Interviewer: A helical glutamate, hydrogen-bonded by three residues of the starting binder, marks this site on an Immunity protein 35 domain-containing protein from Bacteroidota.

The target is: MINIEQAKELVEGELKELEKRATRRLKIMESETIEFKFGWIFFYQSEEFVVTGNEDKMVGGNAPIIVDKFNSTVHITGTRRNEDFYLEKYCELRDNIDKFNEAIG

The starting nanobody, numbered sequentially, is: QVQLVESGGGLVQAGGSLRLSCAASGIVYIPNIMAWYRQDPGKQRALVARITSGGSTNYDDSVKGRFTISRDNAKNTVHLQMNSLKPEDTAVYYCNAKGGPNSPDYWGQGTQVTVSS

Folding the sequences together gives this model.
Amino acid sequence: MINIEQAKELVEGELKELEKRATRRLKIMESETIEFKFGWIFFYQSEEFVVTGNEDKMVGGNAPIIVDKFNSTVHITGTRRNEDFYLEKYCELRDNIDKFNEAIG
Amino acid sequence: QVQLVESGGGLVQAGGSLRLSCAASGIVYIPNIMAWYRQDPGKQRALVARITSGGSTNYDDSVKGRFTISRDNAKNTVHLQMNSLKPEDTAVYYCNAKGGPNSPDYWGQGTQVTVSS
Repeated sequence: MINIEQAKELVEGELKELEKRATRRLKIMESETIEFKFGWIFFYQSEEFVVTGNEDKMVGGNAPIIVDKFNSTVHITGTRRNEDFYLEKYCELRDNIDKFNEAIG
Repeated sequence: QVQLVESGGGLVQAGGSLRLSCAASGIVYIPNIMAWYRQDPGKQRALVARITSGGSTNYDDSVKGRFTISRDNAKNTVHLQMNSLKPEDTAVYYCNAKGGPNSPDYWGQGTQVTVSS
């Protein structure tokens, strides 16, 4: 079982991969992180927005990221539904990740 | 669906005690903040007490030393222990759970507390 600092490291790795295709640096919005039964859901935005609050620097397509603390897996969600939906689907379908990905796709 | 249901309100004499409880159902996560608000007729809801998922608390000055907020993260419940009640504490009390960044906050329907002299 990993702790939140290890989970943040996993998310930061995902953000680095996303940055390769993005025009802006990305940063976890740490105060928005939500804990649930199987770990956390992380939210992120452009680094400039997170640091300065400049709304002109916000990015779209910034799907929240679930980290499972028991199996150390990382799951990018979507932007069409709220975090309640993604967390409910993950809790329901955690043991069948292909079905989870279909349900949120 | 998310529902917050308050209980424990009622009529009590001044100097008495009440314990308000709120159970959140339909939430699969631990809200970062849960709180109790009060509402007087014609006014906006005012914060009475709040508690973070880590246990840090904040109270309105008028209730410090008399009220204690607590929560159980495993059950998603929050409680308000109201001691040394005064007639001025009479109000409708609402349970609140902070929503995530893409969601509004969640609110209960309220429970009446009436403190008679």

How do they meet?

Designer: The nanobody's CDR3 loop grips that glutamate, target E83, while CDR1 lies against target I34, E35 and L87. All structures and binding changes here are computed predictions, not measurements.

Interviewer: Is V28D+Y106P likely to strengthen binding?

Designer: No, it probably weakens it greatly, and no reliable pose emerges. Binder V28 rests on target L87 and E88, and Y106 in CDR3 hydrogen-bonds to target D84. Aspartate may be repelled by E88, and proline cannot replace that bond.

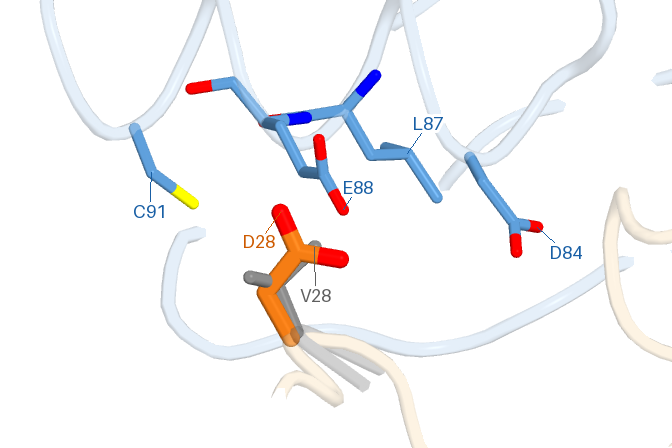
V28D overlaid on the earlier pose near D84, L87 and E88, with the old side chain gray, the new orange and target residues blue. The close-ups each come from a single predicted structure, whose polar contacts are dashed; a bond that most other predictions lack is treated as absent in the text.

Interviewer: What does I30L+G100S do to affinity?

Designer: It sharply reduces predicted affinity, leaving the pose uncertain. Binder I30 pairs backbones with target E35, and G100's backbone bonds to target E83. Either substitution might disturb that geometry.

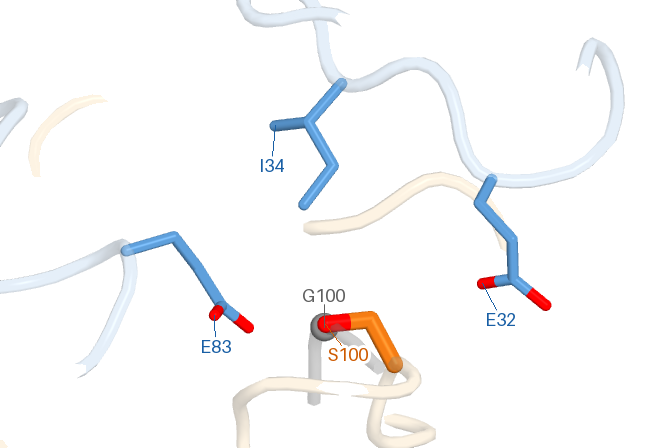
G100S overlaid on the earlier pose near target E32, I34 and E83.

Interviewer: Is N102F+S103T+Y106R enhancing, neutral or detrimental?

Designer: Enhancing, by prediction, so it becomes the current lead. Binder F102 gives up asparagine's side-chain bond to target E83, keeps the backbone bond and adds contact with F43. T103 bonds to target E83 but no longer N82, and R106 turns a hydrogen bond with D84 into a salt bridge. Aromatic packing and complementary charge may both help.

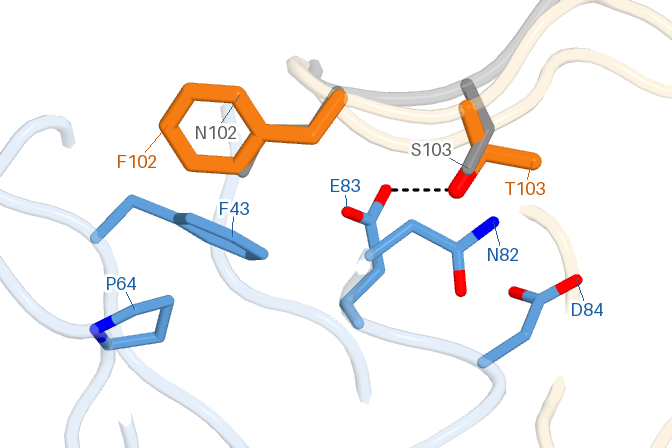
N102F+S103T beside target F43, N82 and E83.

Interviewer: Is T103Y expected to increase affinity?

Designer: No, a large decrease is expected, with no dependable pose. Binder T103 bonds to target E83 through a short side chain, and tyrosine probably holds its hydroxyl too far out to do the same.

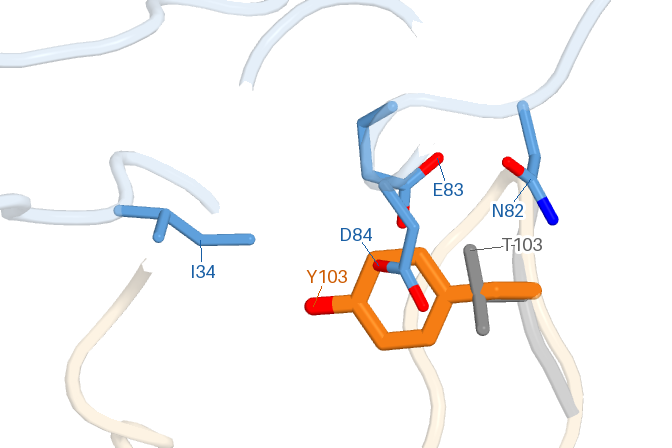
T103Y overlaid on the earlier pose near target N82, E83 and D84.

Interviewer: Your call on Y29N: keep, cut or indifferent?

Designer: Cut; predicted binding falls steeply and the pose becomes unclear. Binder Y29 covers target I34, F36 and L87 and bonds to D84. Asparagine is probably too small and polar for that hydrophobic patch.

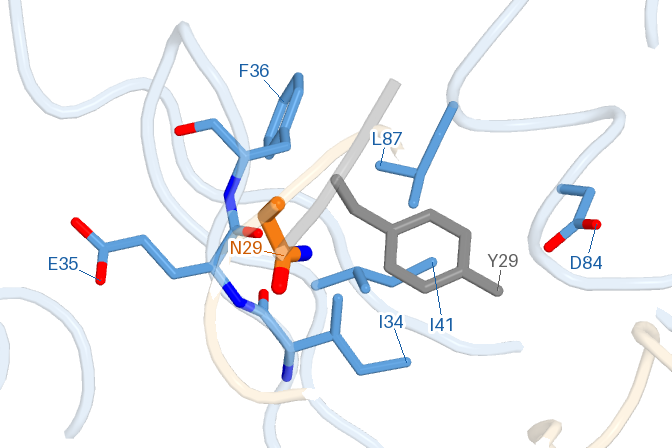
Y29N overlaid on the earlier pose near target I34, F36, D84 and L87.

Interviewer: Tell me if V28Y compromises binding.

Designer: Yes, modelled binding is weaker. Binder Y28 keeps valine's contacts with target L87 and E88 and reaches C91, while T103 settles against N82 and E83. But binder Y29 loses touch with target D84, suggesting that the extra bulk shifts CDR1.

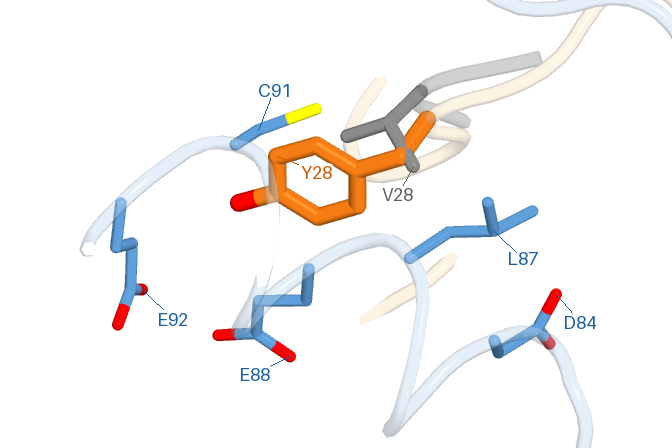
V28Y beside target L87, E88 and C91.

Interviewer: Is G26I+Y29G+I30V likely to strengthen binding?

Designer: No, it probably weakens it severely, and placement is uncertain. Binder G26 only grazes target E88, and I30 lies against E35. Removing the ring at 29 is the likeliest cause, given Y29N, though it is not isolated here.

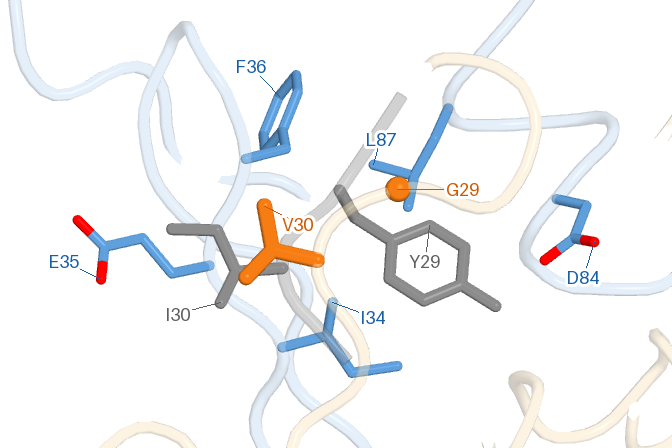
Y29G+I30V overlaid on the earlier pose near target I34, E35 and F36.

Interviewer: What does G100R+P101I+T103P do to affinity?

Designer: It greatly reduces computed affinity, with no trustworthy pose. Binder G100 and T103 bond to target E83, and P101 sits against E32 and F43. Replacing glycine and moving a proline could reshape the whole CDR3 tip.

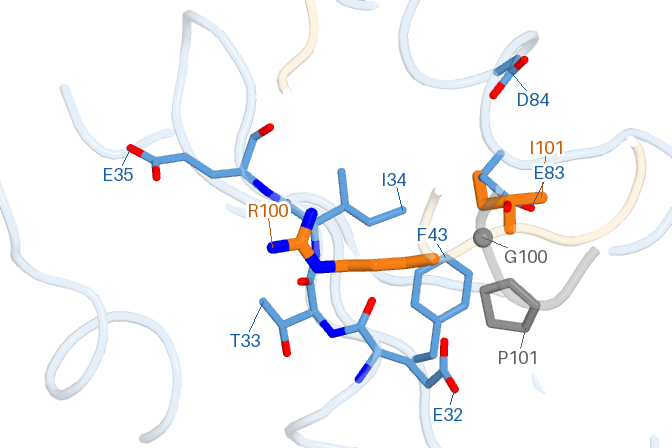
G100R+P101I overlaid on the earlier pose near target E32, F43 and E83.

Interviewer: How would you classify G26S+S53K?

Designer: As enhancing in the prediction, and both carry forward into the current lead. Binder S53 in CDR2 has no stable contact, whereas K53 forms a salt bridge with target E35. S26 loses glycine's faint touch on target E88. The new charge pair is the plausible gain, although the substitutions come together.

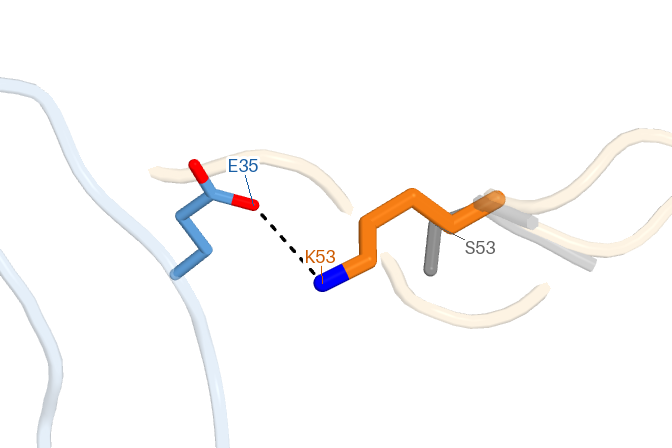
S53K beside target E35.

Interviewer: Is Y29W+T103I expected to increase affinity?

Designer: No, a large decrease is expected. Binder W29 retains target I34, L87 and the D84 bond but leaves F36. I103 touches target F43 but has no hydroxyl for E83, and binder F102 loses its N82 contact and E83 backbone bond. The loosened hold on E83 may be the cost.

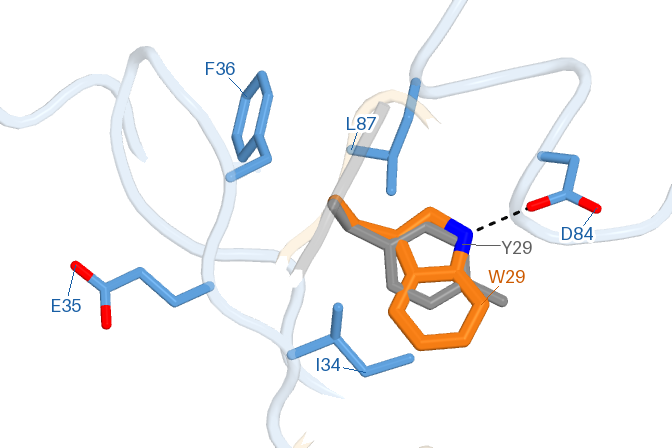
Y29W beside target I34, F36, D84 and L87.

Interviewer: Keep, cut or indifferent on Y29W+F102K?

Designer: Cut; computed binding is far weaker and the pose unresolved. Tryptophan may fit tyrosine's place near target I34 poorly, and lysine removes the binder ring that meets target F43. Either could be responsible.

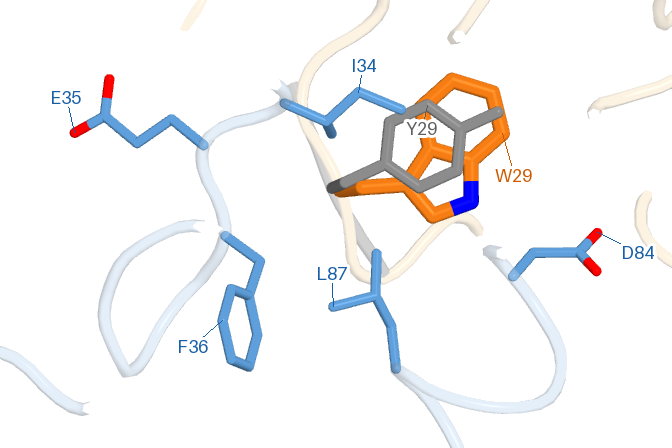
Y29W beside target I34, E35, F36 and L87.

Interviewer: Does Y29F compromise binding?

Designer: It doesn't; predicted binding strengthens, making this the current lead. Binder F29 gives up target F36 and the D84 bond, keeps I34 and L87, and gains E83. Binder P101 reaches target M29, while F102 trades F43, N82 and its E83 backbone bond for F49 and M58. Apparently the hydroxyl is dispensable, and the new hydrophobic packing outweighs the lost bonds.

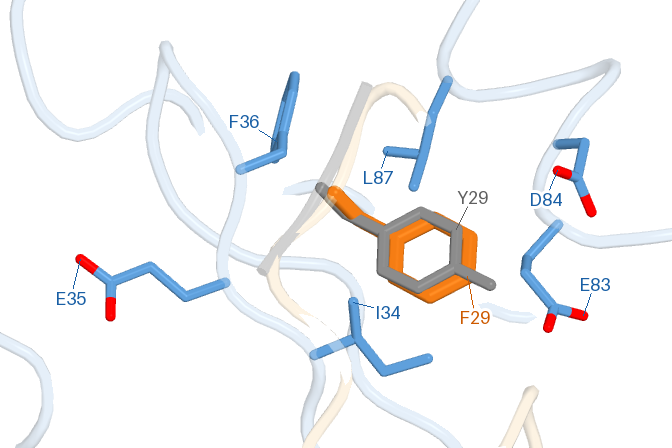
Y29F beside target I34, E83 and L87.

Interviewer: Is G99S likely to strengthen binding?

Designer: No, it probably weakens it greatly. Binder G99 just brushes target I34 and E83, and serine brushes only E83. Yet binder F29 loses target E83, P101 loses M29 and F102 loses F49. Glycine may permit the loop shape behind those contacts.

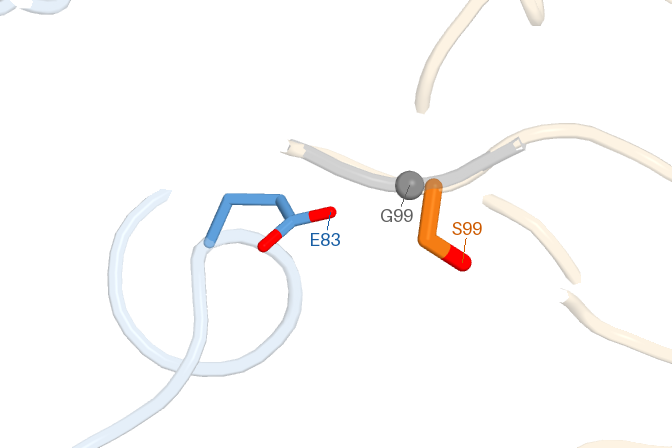
G99S beside target E83.

Interviewer: What does N32Y+K53R+G100S do to affinity?

Designer: Predicted affinity drops sharply, without a credible pose. Binder N32 bonds to target T33's backbone, K53 pairs with E35, and G100 bonds to E83. Arginine preserves the charge, so the other two substitutions seem likelier causes.

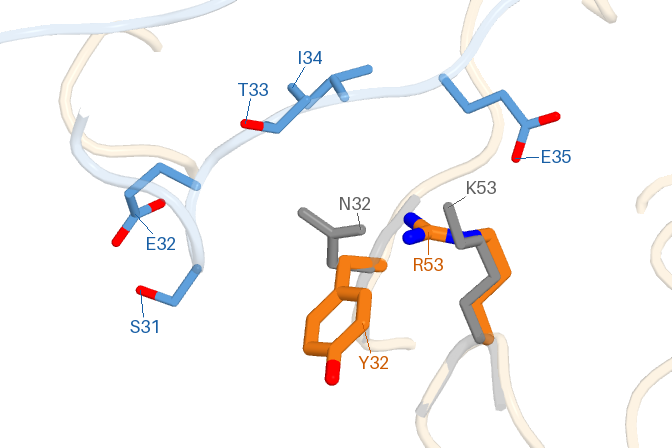
N32Y+K53R overlaid on the earlier pose near target T33 and E35.

Interviewer: Is S26T+N32H+P101W enhancing, neutral or detrimental?

Designer: Strongly detrimental, as modelled, and the pose is unsettled. Binder S26 now skims target E88, so may matter little. Histidine could miss N32's bond to target T33, and tryptophan could crowd P101's seat among target M29, E32 and F43.

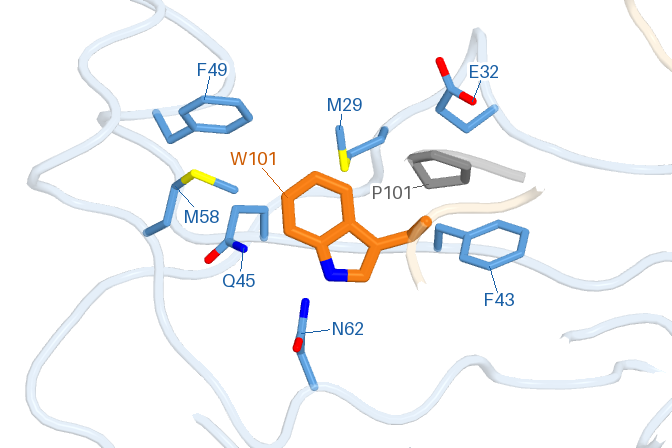
P101W beside target M29, E32 and F43.

Interviewer: Is T103S+R106Y expected to increase affinity?

Designer: No, little change is expected, and the current lead stays. Binder S103 keeps the target E83 bond with less packing. Y106 replaces salt bridges to target E83 and D84 with hydrogen bonds to N82 and E83, and leans on D84. Binder F29 gains target D84, while F102 loses F49. These exchanges seem to cancel.

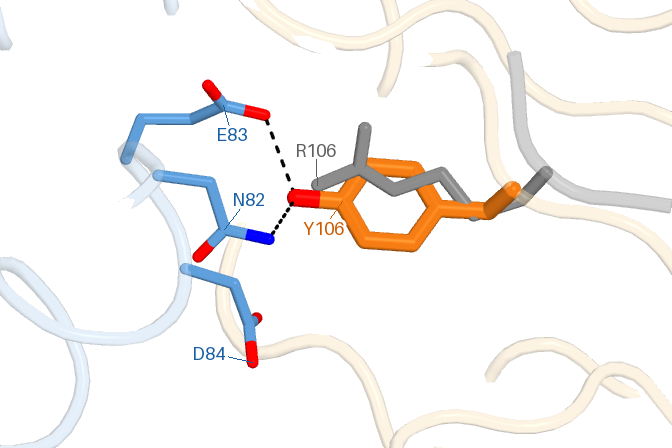
R106Y beside target N82, E83 and D84.

Interviewer: And your call on V28A+N32I?

Designer: Cut; predicted binding is much worse, with no firm pose. Alanine offers less surface to target L87 and E88 than binder V28, and isoleucine cannot make N32's side-chain bond to target T33. Their shares of the loss are unclear.

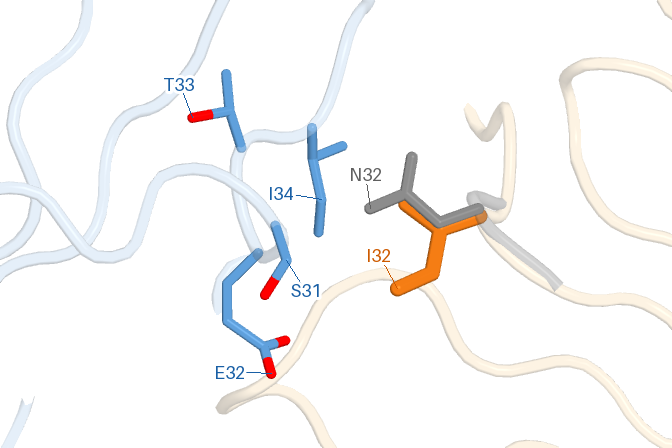
N32I overlaid on the earlier pose near target E32, T33 and I34.

Interviewer: Which design comes out best?

Designer: The lead from the Y29F trial, carrying G26S+Y29F+S53K+N102F+S103T+Y106R. Its predicted binding is far better than the start's, and its modelled interface is confident.

Its sequence is: QVQLVESGGGLVQAGGSLRLSCAASSIVFIPNIMAWYRQDPGKQRALVARITKGGSTNYDDSVKGRFTISRDNAKNTVHLQMNSLKPEDTAVYYCNAKGGPFTPDRWGQGTQVTVSS

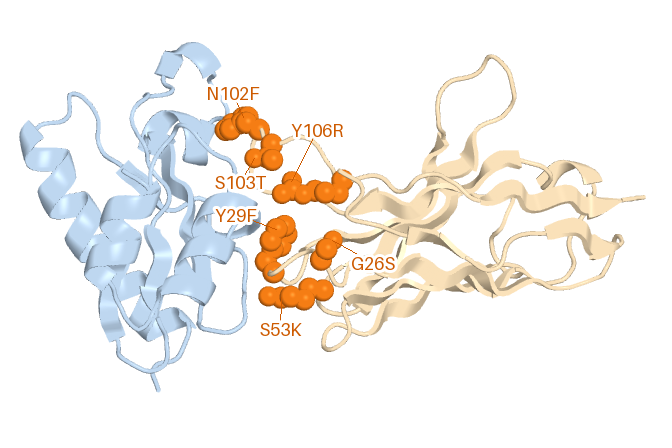
The final complex, with the target pale blue, the binder pale orange and side chains that differ from the start as orange spheres.

Interviewer: What does this target want from a binder?

Designer: The predictions favor hydrophobic packing bordered by partners for its acidic residues. On the binder, that means a compact V28 against target L87, F29 on I34 and L87, and P101 and F102 against M29, F43, F49 and M58. Binder I30 and N32 hold the target backbone at E35 and T33.

Target E83 takes a backbone bond from binder G100 and a short hydroxyl side chain at 103. Binder K53 and the unchanged K98 pair with target E35 and E32. R106 meets target E83 and D84, though tyrosine does about as well alongside S103.

The predictions disfavor tyrosine at binder 28 or 103, asparagine at 29 and serine at 99. Replacing N32, G100 or P101, or putting tryptophan at 29, also looks risky, but that evidence comes only from combined substitutions.